Changes to a minibinder against a DUF3090 protein

The target was a DUF3090 domain-containing protein from Micrococcaceae. Its binding site ran along the edge of a beta sheet, with a helix on one side and an acidic loop nearby.

Target sequence: MSTRVHEFSWPDRVVVGVIGDPGSRAFYLQVRAAKQLVTLALEKQQSAALAEKIDEVLDQLGAVEGNPFSVPAGTPLELVDNDPLEPVEVQFRIGAISLGWDATTSQIVIELYPLGEDDDEDVPADADEMLLVRVPVGTARAFAKRTREIVAAGRPMCPMCGYPMDPEGHVCTPPED

Starting binder, 63 residues: MTEKEKFKKKLKKALRIVLKNAKKRKKENPGYEPLSALYVSSKFSKYAYLYWLDKEEIEEILK

Here is the predicted structure of the unmutated complex.
């Protein structure tokens, strides 16, 4: 039986978002290309781990002499996606993640699998389906930043600057060009 | 078998499947480089190990 691959080589949107109140938030990953939309369920810890590793990988790639992959040192704030999640219809819950790199296209390659989504079931001999998402380096920075903000907060995000808004107040600092 | 041992068994099996697919990806695209892999089962929250394998560990598993 072959694995069904949901493949997004140049997605229009890659985001982690939350639904629900603080303390009971449900996390989702959404990926869109034109009319194709896939939503996966994941945990806060998985979201944080993914964002952190993406930035580590990007830092290592950008540290290569001459920066041949044009990895941005900072986050291109114009790429940060602060829009609400589109309607959620979960395809599967993420159990495993693989990160790769495609030097030809300067994209981070994220592979997401349902392996181990049920506590009491053995991992099957192969996955029934998976999500493969290719993310250009600038978008990957923006995705990681937004994901960390979602994980850190429980705070709503400022629609003007894209940064989390403190409950005590928010000084909006618009991004530099 | 303890819950921790059950998790480790699931971890190893899941990562072998994931890394097999990464190896296939590299074969199909020579510019592709598998960098890291993570397994976290949300259902084993008391044993949610956020363990990213590095390239050397990936190569060891693929032997």

All structures and outcomes described here were computed, and none came from a measurement. Each mutant was made from the working design, the best binder so far, and replaced it only if predicted to bind more strongly. All changes were in the binder.

The first mutant was Leu35Pro. Leu35, in the binder's strand, lay against target Val57, Gly100 and Trp101 and shared a backbone hydrogen bond with Leu99. The change was predicted to weaken binding. Proline only grazed target Ser98, Leu99 and Gly100, the hydrogen bond disappeared, and the binder shifted. Proline has no amide hydrogen and restricts the backbone, so it probably disrupted the pairing between binder and target strands.

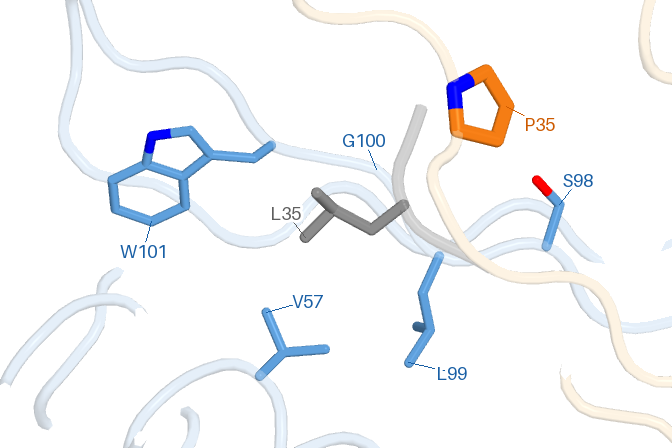
Leu35Pro is shown with the old side chain in gray, the new one in orange, and target residues, including Val57, Leu99 and Trp101, in blue. The close-ups each come from a single predicted structure, whose polar contacts are dashed; the discussion ignores those that don't recur across predictions.

Leu35Lys+Ser42Pro changed the same leucine along with a loop serine that touched target Glu43. This pair was predicted to strengthen binding and became the working design. Lys35 kept the leucine's contacts, plausibly through the hydrocarbon part of its side chain, while Pro42 reached target Arg93 as well as Glu43. Binder Ile17 and Asn21 also made new contacts with target Tyr113. Proline may have steadied the loop, but neither change could be credited alone.

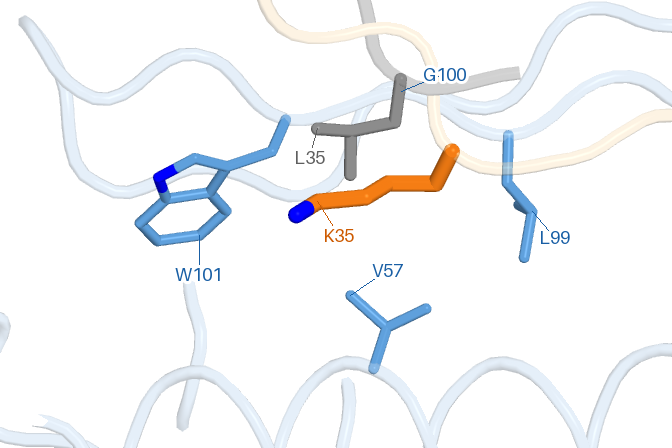
Leu35Lys is shown beside target Val57, Leu99, Gly100 and Trp101.

Pro34Leu replaced a strand proline that only brushed target Leu99 and Gly100. Binding was predicted to strengthen, and the change was carried forward. Leucine itself made little contact, but binder Val18 and Ala37 now rested against target Ser98. The benefit was probably indirect, with removal of the proline letting the strand settle against the target's sheet.

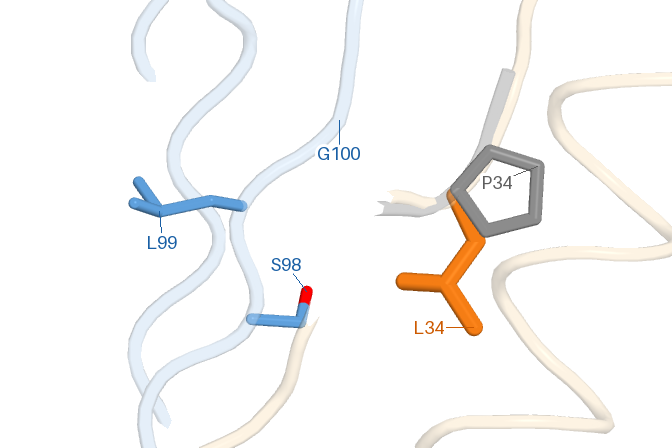
Pro34Leu appears with target Ser98, Leu99 and Gly100.

In the binder's first helix, Lys10Arg altered a residue that touched target Asp119 and hydrogen-bonded to the backbone of Asp118. Predicted binding was about the same, so lysine stayed. Arginine made the same contacts, and binder Asn29 gained a hydrogen bond to target Thr104. Either long, positive side chain seemed to suit the acidic loop.

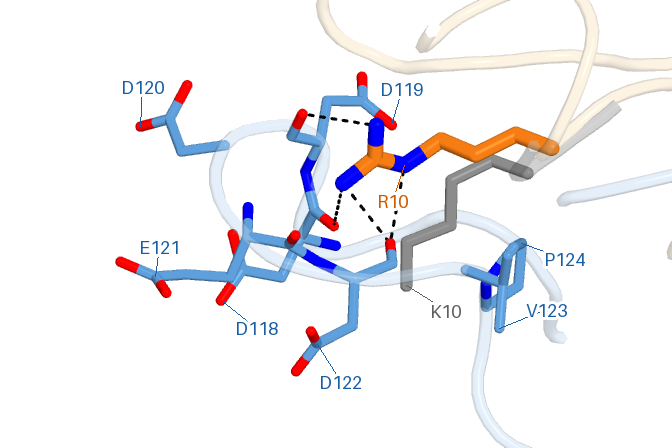
Lys10Arg is drawn alongside the target loop from Asp118 to Pro124.

One helical turn along, Lys13Val replaced a lysine that leaned on target Val123 and hydrogen-bonded to its backbone. The change was predicted to leave binding essentially unaltered and was set aside. Valine still touched Val123 but could not supply the hydrogen bond, which suggested that this bond contributed little.

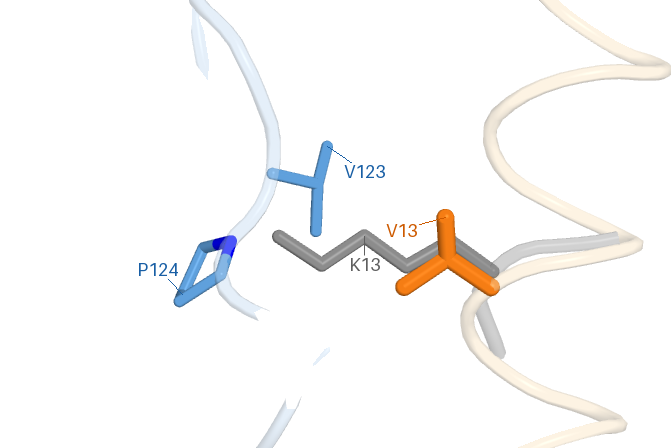
Lys13Val is shown near target Val123 and Pro124.

Glu33Asn+Leu38Gln changed strand residues whose backbones paired with target Trp101 and Ile97, respectively. The prediction showed no appreciable difference in binding, and neither change was kept. Both pairings survived, as might be expected of bonds made by the main chain. Binder Tyr49 gained contact with target Glu43, while some contacts with target Asp119 and Val123 were lost at no evident net cost.

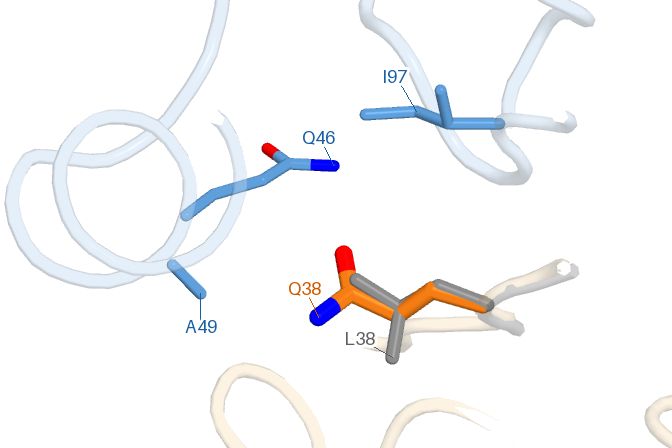
Leu38Gln appears among target Gln46, Ala49 and Ile97.

Ser36Gly removed the side chain from a strand residue whose backbone bonded to target Leu99. This was predicted to be roughly neutral for binding, and serine remained. Glycine preserved the bond, so the serine hydroxyl appeared dispensable. Binder Leu38 and Leu50 gained contact with target Ala49, while binder Lys10 and Lys13 lost hydrogen bonds to the acidic loop.

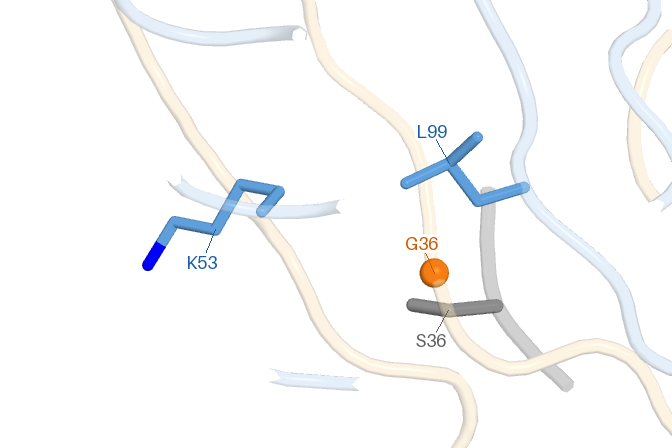
Ser36Gly is drawn with target Lys53 and Leu99.

Gly31Leu added a side chain in the loop just before the binder's strand, where glycine made a backbone hydrogen bond with target Ala103. It was predicted to weaken binding greatly and was dropped. The binder took a different pose, in which Leu31 had no consistent contact with the target. Glycine can adopt backbone angles that are unfavorable for other residues, and the entry into the strand probably depended on that freedom or on its small size.

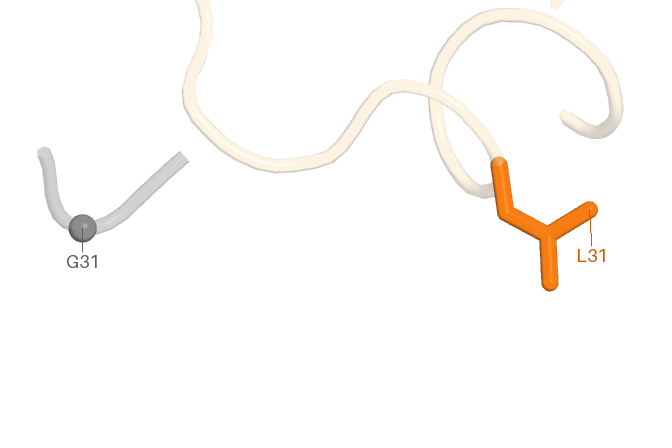
Gly31Leu is shown with the old binder laid onto the new pose and no target residue close enough to draw.

Tyr39Thr shortened a strand residue that made only glancing contact with target Gly95 and Ala96. Predicted binding weakened, so tyrosine was retained. Threonine skimmed the same residues and target Leu115, and binder Lys10 and Lys13 lost hydrogen bonds to the acidic loop. Those losses had also accompanied the neutral Ser36Gly, so the contacts did not explain this result.

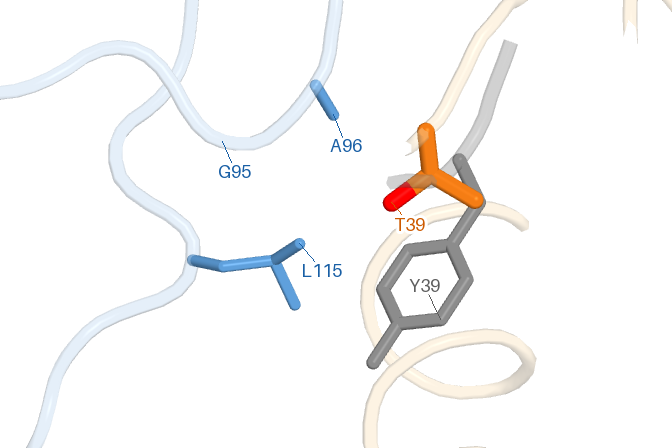
Tyr39Thr appears beside target Gly95, Ala96 and Leu115.

Leu34Tyr+Lys35Arg changed neighbors in the strand. Leu34 lightly touched target Ser98, Leu99 and Gly100, while Lys35 lay against target Val57, Gly100 and Trp101. Together the changes were predicted to weaken binding, and both were discarded. Tyr34 added no firm contact, and Arg35 kept the backbone bond to target Leu99 but lost Trp101. Binder Trp52 also lost its hydrogen bond to target Ala49. The bulkier pair may have fitted less well, though their effects could not be separated.

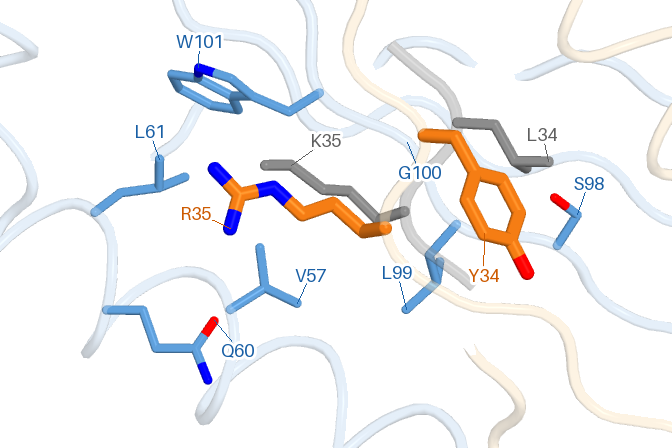
Leu34Tyr+Lys35Arg is shown with target Val57, Gln60, Leu61 and the strand from Ser98 to Trp101.

Lys35Gln+Leu38Phe replaced that same lysine and the leucine whose backbone paired with target Ile97. The mutant was predicted to bind more weakly than the working design. Yet Gln35 kept the lysine's contacts, and Phe38 added packing against target Ala49 and Ile97, so the contacts offered no clear cause. Losing a positive charge against an acidic target, or crowding by the ring, might have contributed.

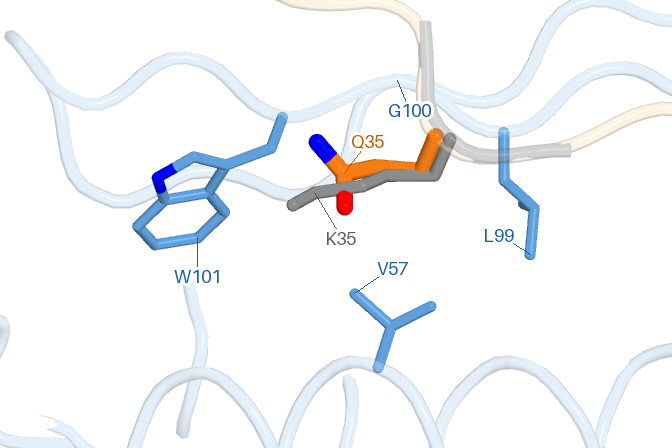
Lys35Gln is drawn next to target Val57, Leu99, Gly100 and Trp101.

Lys13Pro+Val40Asn involved the helix lysine that contacted target Val123 and a strand valine that touched target Gln46 and paired with the backbone of Gly95. A large weakening of binding was predicted, and the pair was rejected. The binder shifted, both new residues made only faint contact, and the Gly95 bond was lost, as was the salt bridge from binder Lys20 to target Asp126. Proline could have distorted the helix, and asparagine could have loosened the end of the strand.

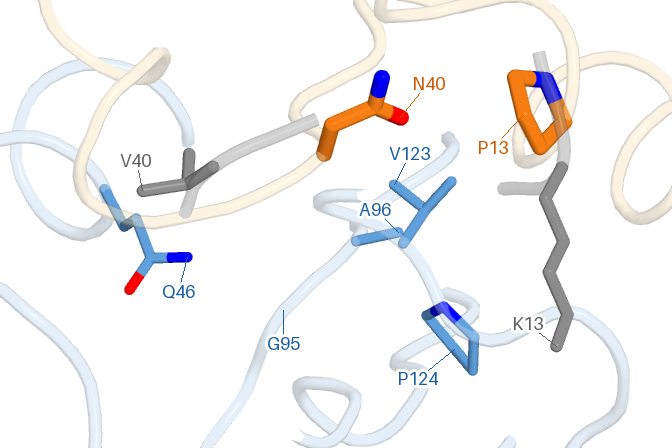
Lys13Pro+Val40Asn appears with target Gln46, Gly95, Ala96, Val123 and Pro124.

Val40Phe changed only the valine next to target Gln46 and Gly95. It was predicted to strengthen binding and joined the working design. Phe40 preserved the valine's contacts and extended to target Glu43. Nearby, binder Tyr39 settled against target Gly95 and Leu115, and binder Lys43 moved its salt bridge from target Asp119 to Asp118. The ring probably covered more of the surface at the start of the target helix while leaving the strand paired.

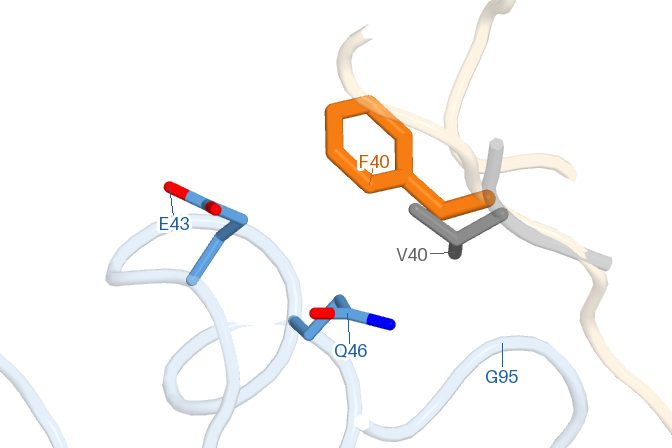
Val40Phe is shown beside target Glu43, Gln46 and Gly95.

Ser41Asn lengthened a loop residue that scarcely reached target Leu115. Binding was predicted to stay much as it was, and the change was not adopted. Asn41 now rested on Leu115, but binder Tyr39 lost its own contact there, so one interaction may simply have replaced another.

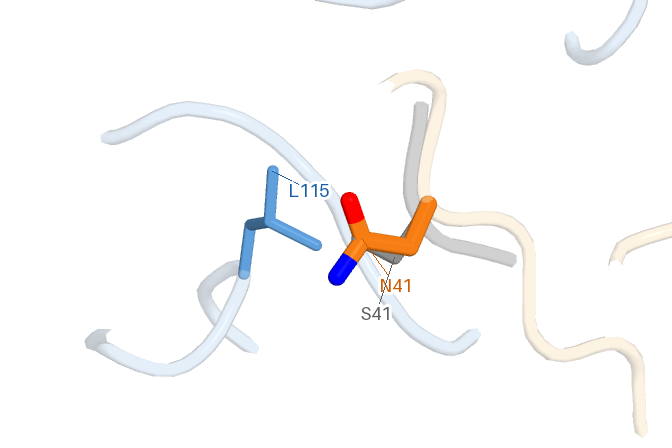
Ser41Asn is drawn with target Leu115.

Ile17Leu+Leu50Gln changed a helix residue lying against target Tyr113 and Ala125 and a loop residue touching target Gln45. With predicted binding about level, the working design stood. Leu17 kept Tyr113 and exchanged Ala125 for target Ala127. Gln50 made no lasting contact, but binder Phe40 picked up target Gln45, which may have compensated.

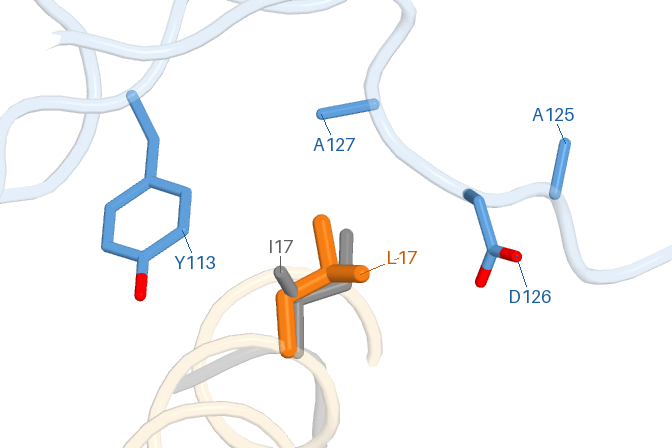
Ile17Leu appears among target Tyr113, Ala125, Asp126 and Ala127.

Glu33Asp+Phe40Pro altered both ends of the strand. Glu33 paired with the backbone of target Trp101, while Phe40 paired with target Gly95 and covered Glu43 and Gln46. The combination was predicted to weaken binding sharply and was dropped. Asp33 kept its bond. Pro40 contacted target Gln46 and Ile97 but lost Glu43 and the Gly95 pairing, and binder Trp52 lost its bond to target Ala49. Proline's missing amide hydrogen made it the likelier cause, although it was not tested alone.

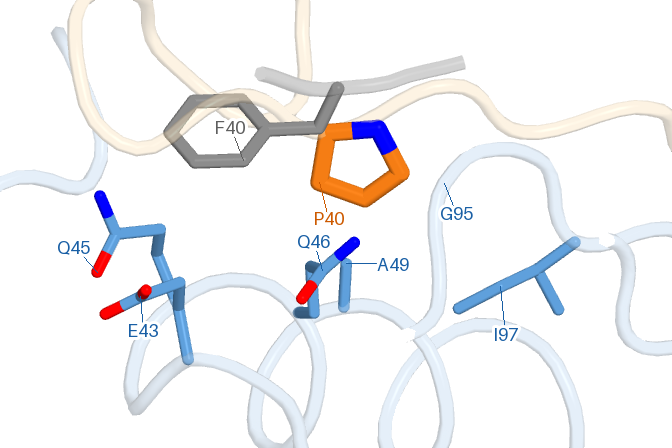
Phe40Pro is shown with target Glu43, Gln45, Gln46, Ala49, Gly95 and Ile97.

Tyr32Lys+Lys43Arg replaced a strand tyrosine that lay over target Gly100 and Val109 and a loop lysine that formed a salt bridge with target Asp118. The prediction was for weaker binding, so neither change went forward. Arg43 maintained the salt bridge, whereas Lys32 lost the tyrosine's packing and only brushed target Trp101 and Asp102. Loss of the ring was the more plausible reason, since a glycine in a sheet leaves room that an aromatic side chain can fill.

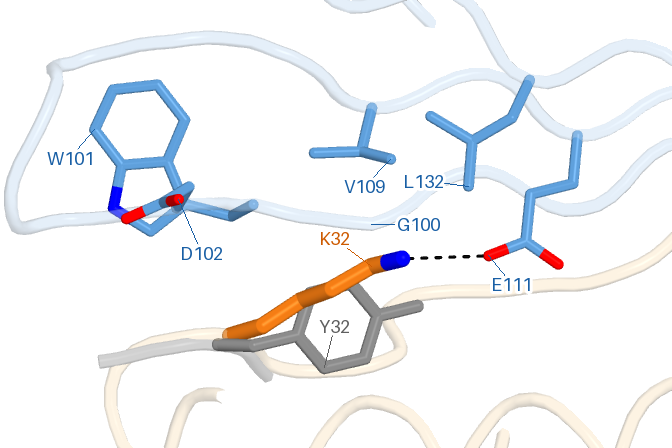
Tyr32Lys is drawn near target residues including Gly100, Trp101, Asp102 and Val109.

Lys10Arg+Lys35Phe changed the helix lysine, by then bonded to the backbone of target Glu117, and the strand lysine against target Val57, Gly100 and Trp101. It was predicted neither to strengthen nor to weaken binding appreciably, and both lysines stayed. Arg10 bonded to the backbone of target Gly116 instead. Phe35 kept target Val57, Trp101 and the Leu99 pairing, and traded Gly100 for Leu61. Since Lys10Arg alone had been neutral earlier, position 35 appeared to accept a ring in place of a charge.

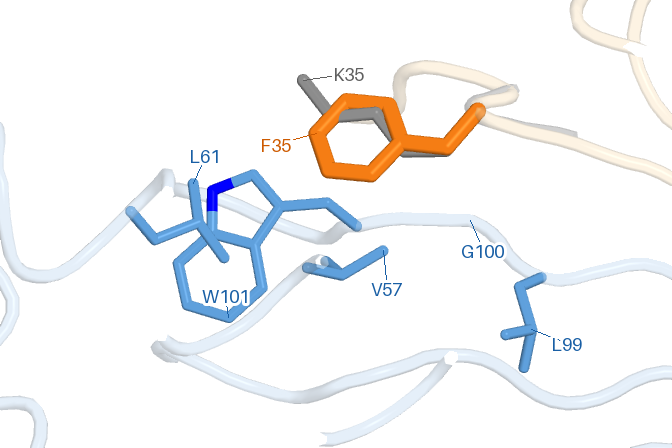
Lys35Phe appears beside target Val57, Leu61, Leu99, Gly100 and Trp101.

The best design overall carried Pro34Leu+Leu35Lys+Val40Phe+Ser42Pro. It was predicted to bind far more strongly than the starting binder, and its interface was modelled with confidence.

Final binder: MTEKEKFKKKLKKALRIVLKNAKKRKKENPGYELKSALYFSPKFSKYAYLYWLDKEEIEEILK

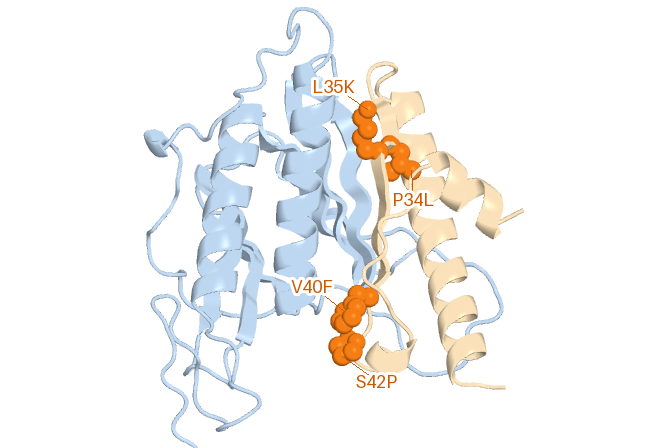
The whole final complex is shown with the target in pale blue, the binder in pale orange, and side chains that differ from the start as orange spheres.

The predictions favored a binder that extended the target's sheet. The backbone of binder residue 31 bonded to target Ala103, 33 to Trp101, 35 and 36 to Leu99, 38 to Ile97, and 40 to Gly95. Along this stretch they favored glycine at 31, leucine over proline at 34, tyrosine over threonine at 39 and phenylalanine over valine at 40. Paired changes pointed, less certainly, to an aromatic ring at 32 and a side chain with ample hydrocarbon, such as lysine or phenylalanine, at 35.

Around the strand, binder Trp52 sat between the target's helix and sheet, and hydrophobic Ile17 and Val18 met target Tyr113. Positive binder residues Lys20, Arg25 and Lys43 paired with target Asp126, Glu111 and Asp118, respectively, though none of these flanking positions was tested alone. The changes tried singly at binder positions 10, 13, 36 and 41 made little predicted difference.

The predictions argued against bulk at binder position 31 and against proline within the pairing strand, although proline was accommodated in the loop at 42. They favored added side-chain packing only where the backbone pairing stayed intact, and even then more contact did not always mean stronger predicted binding.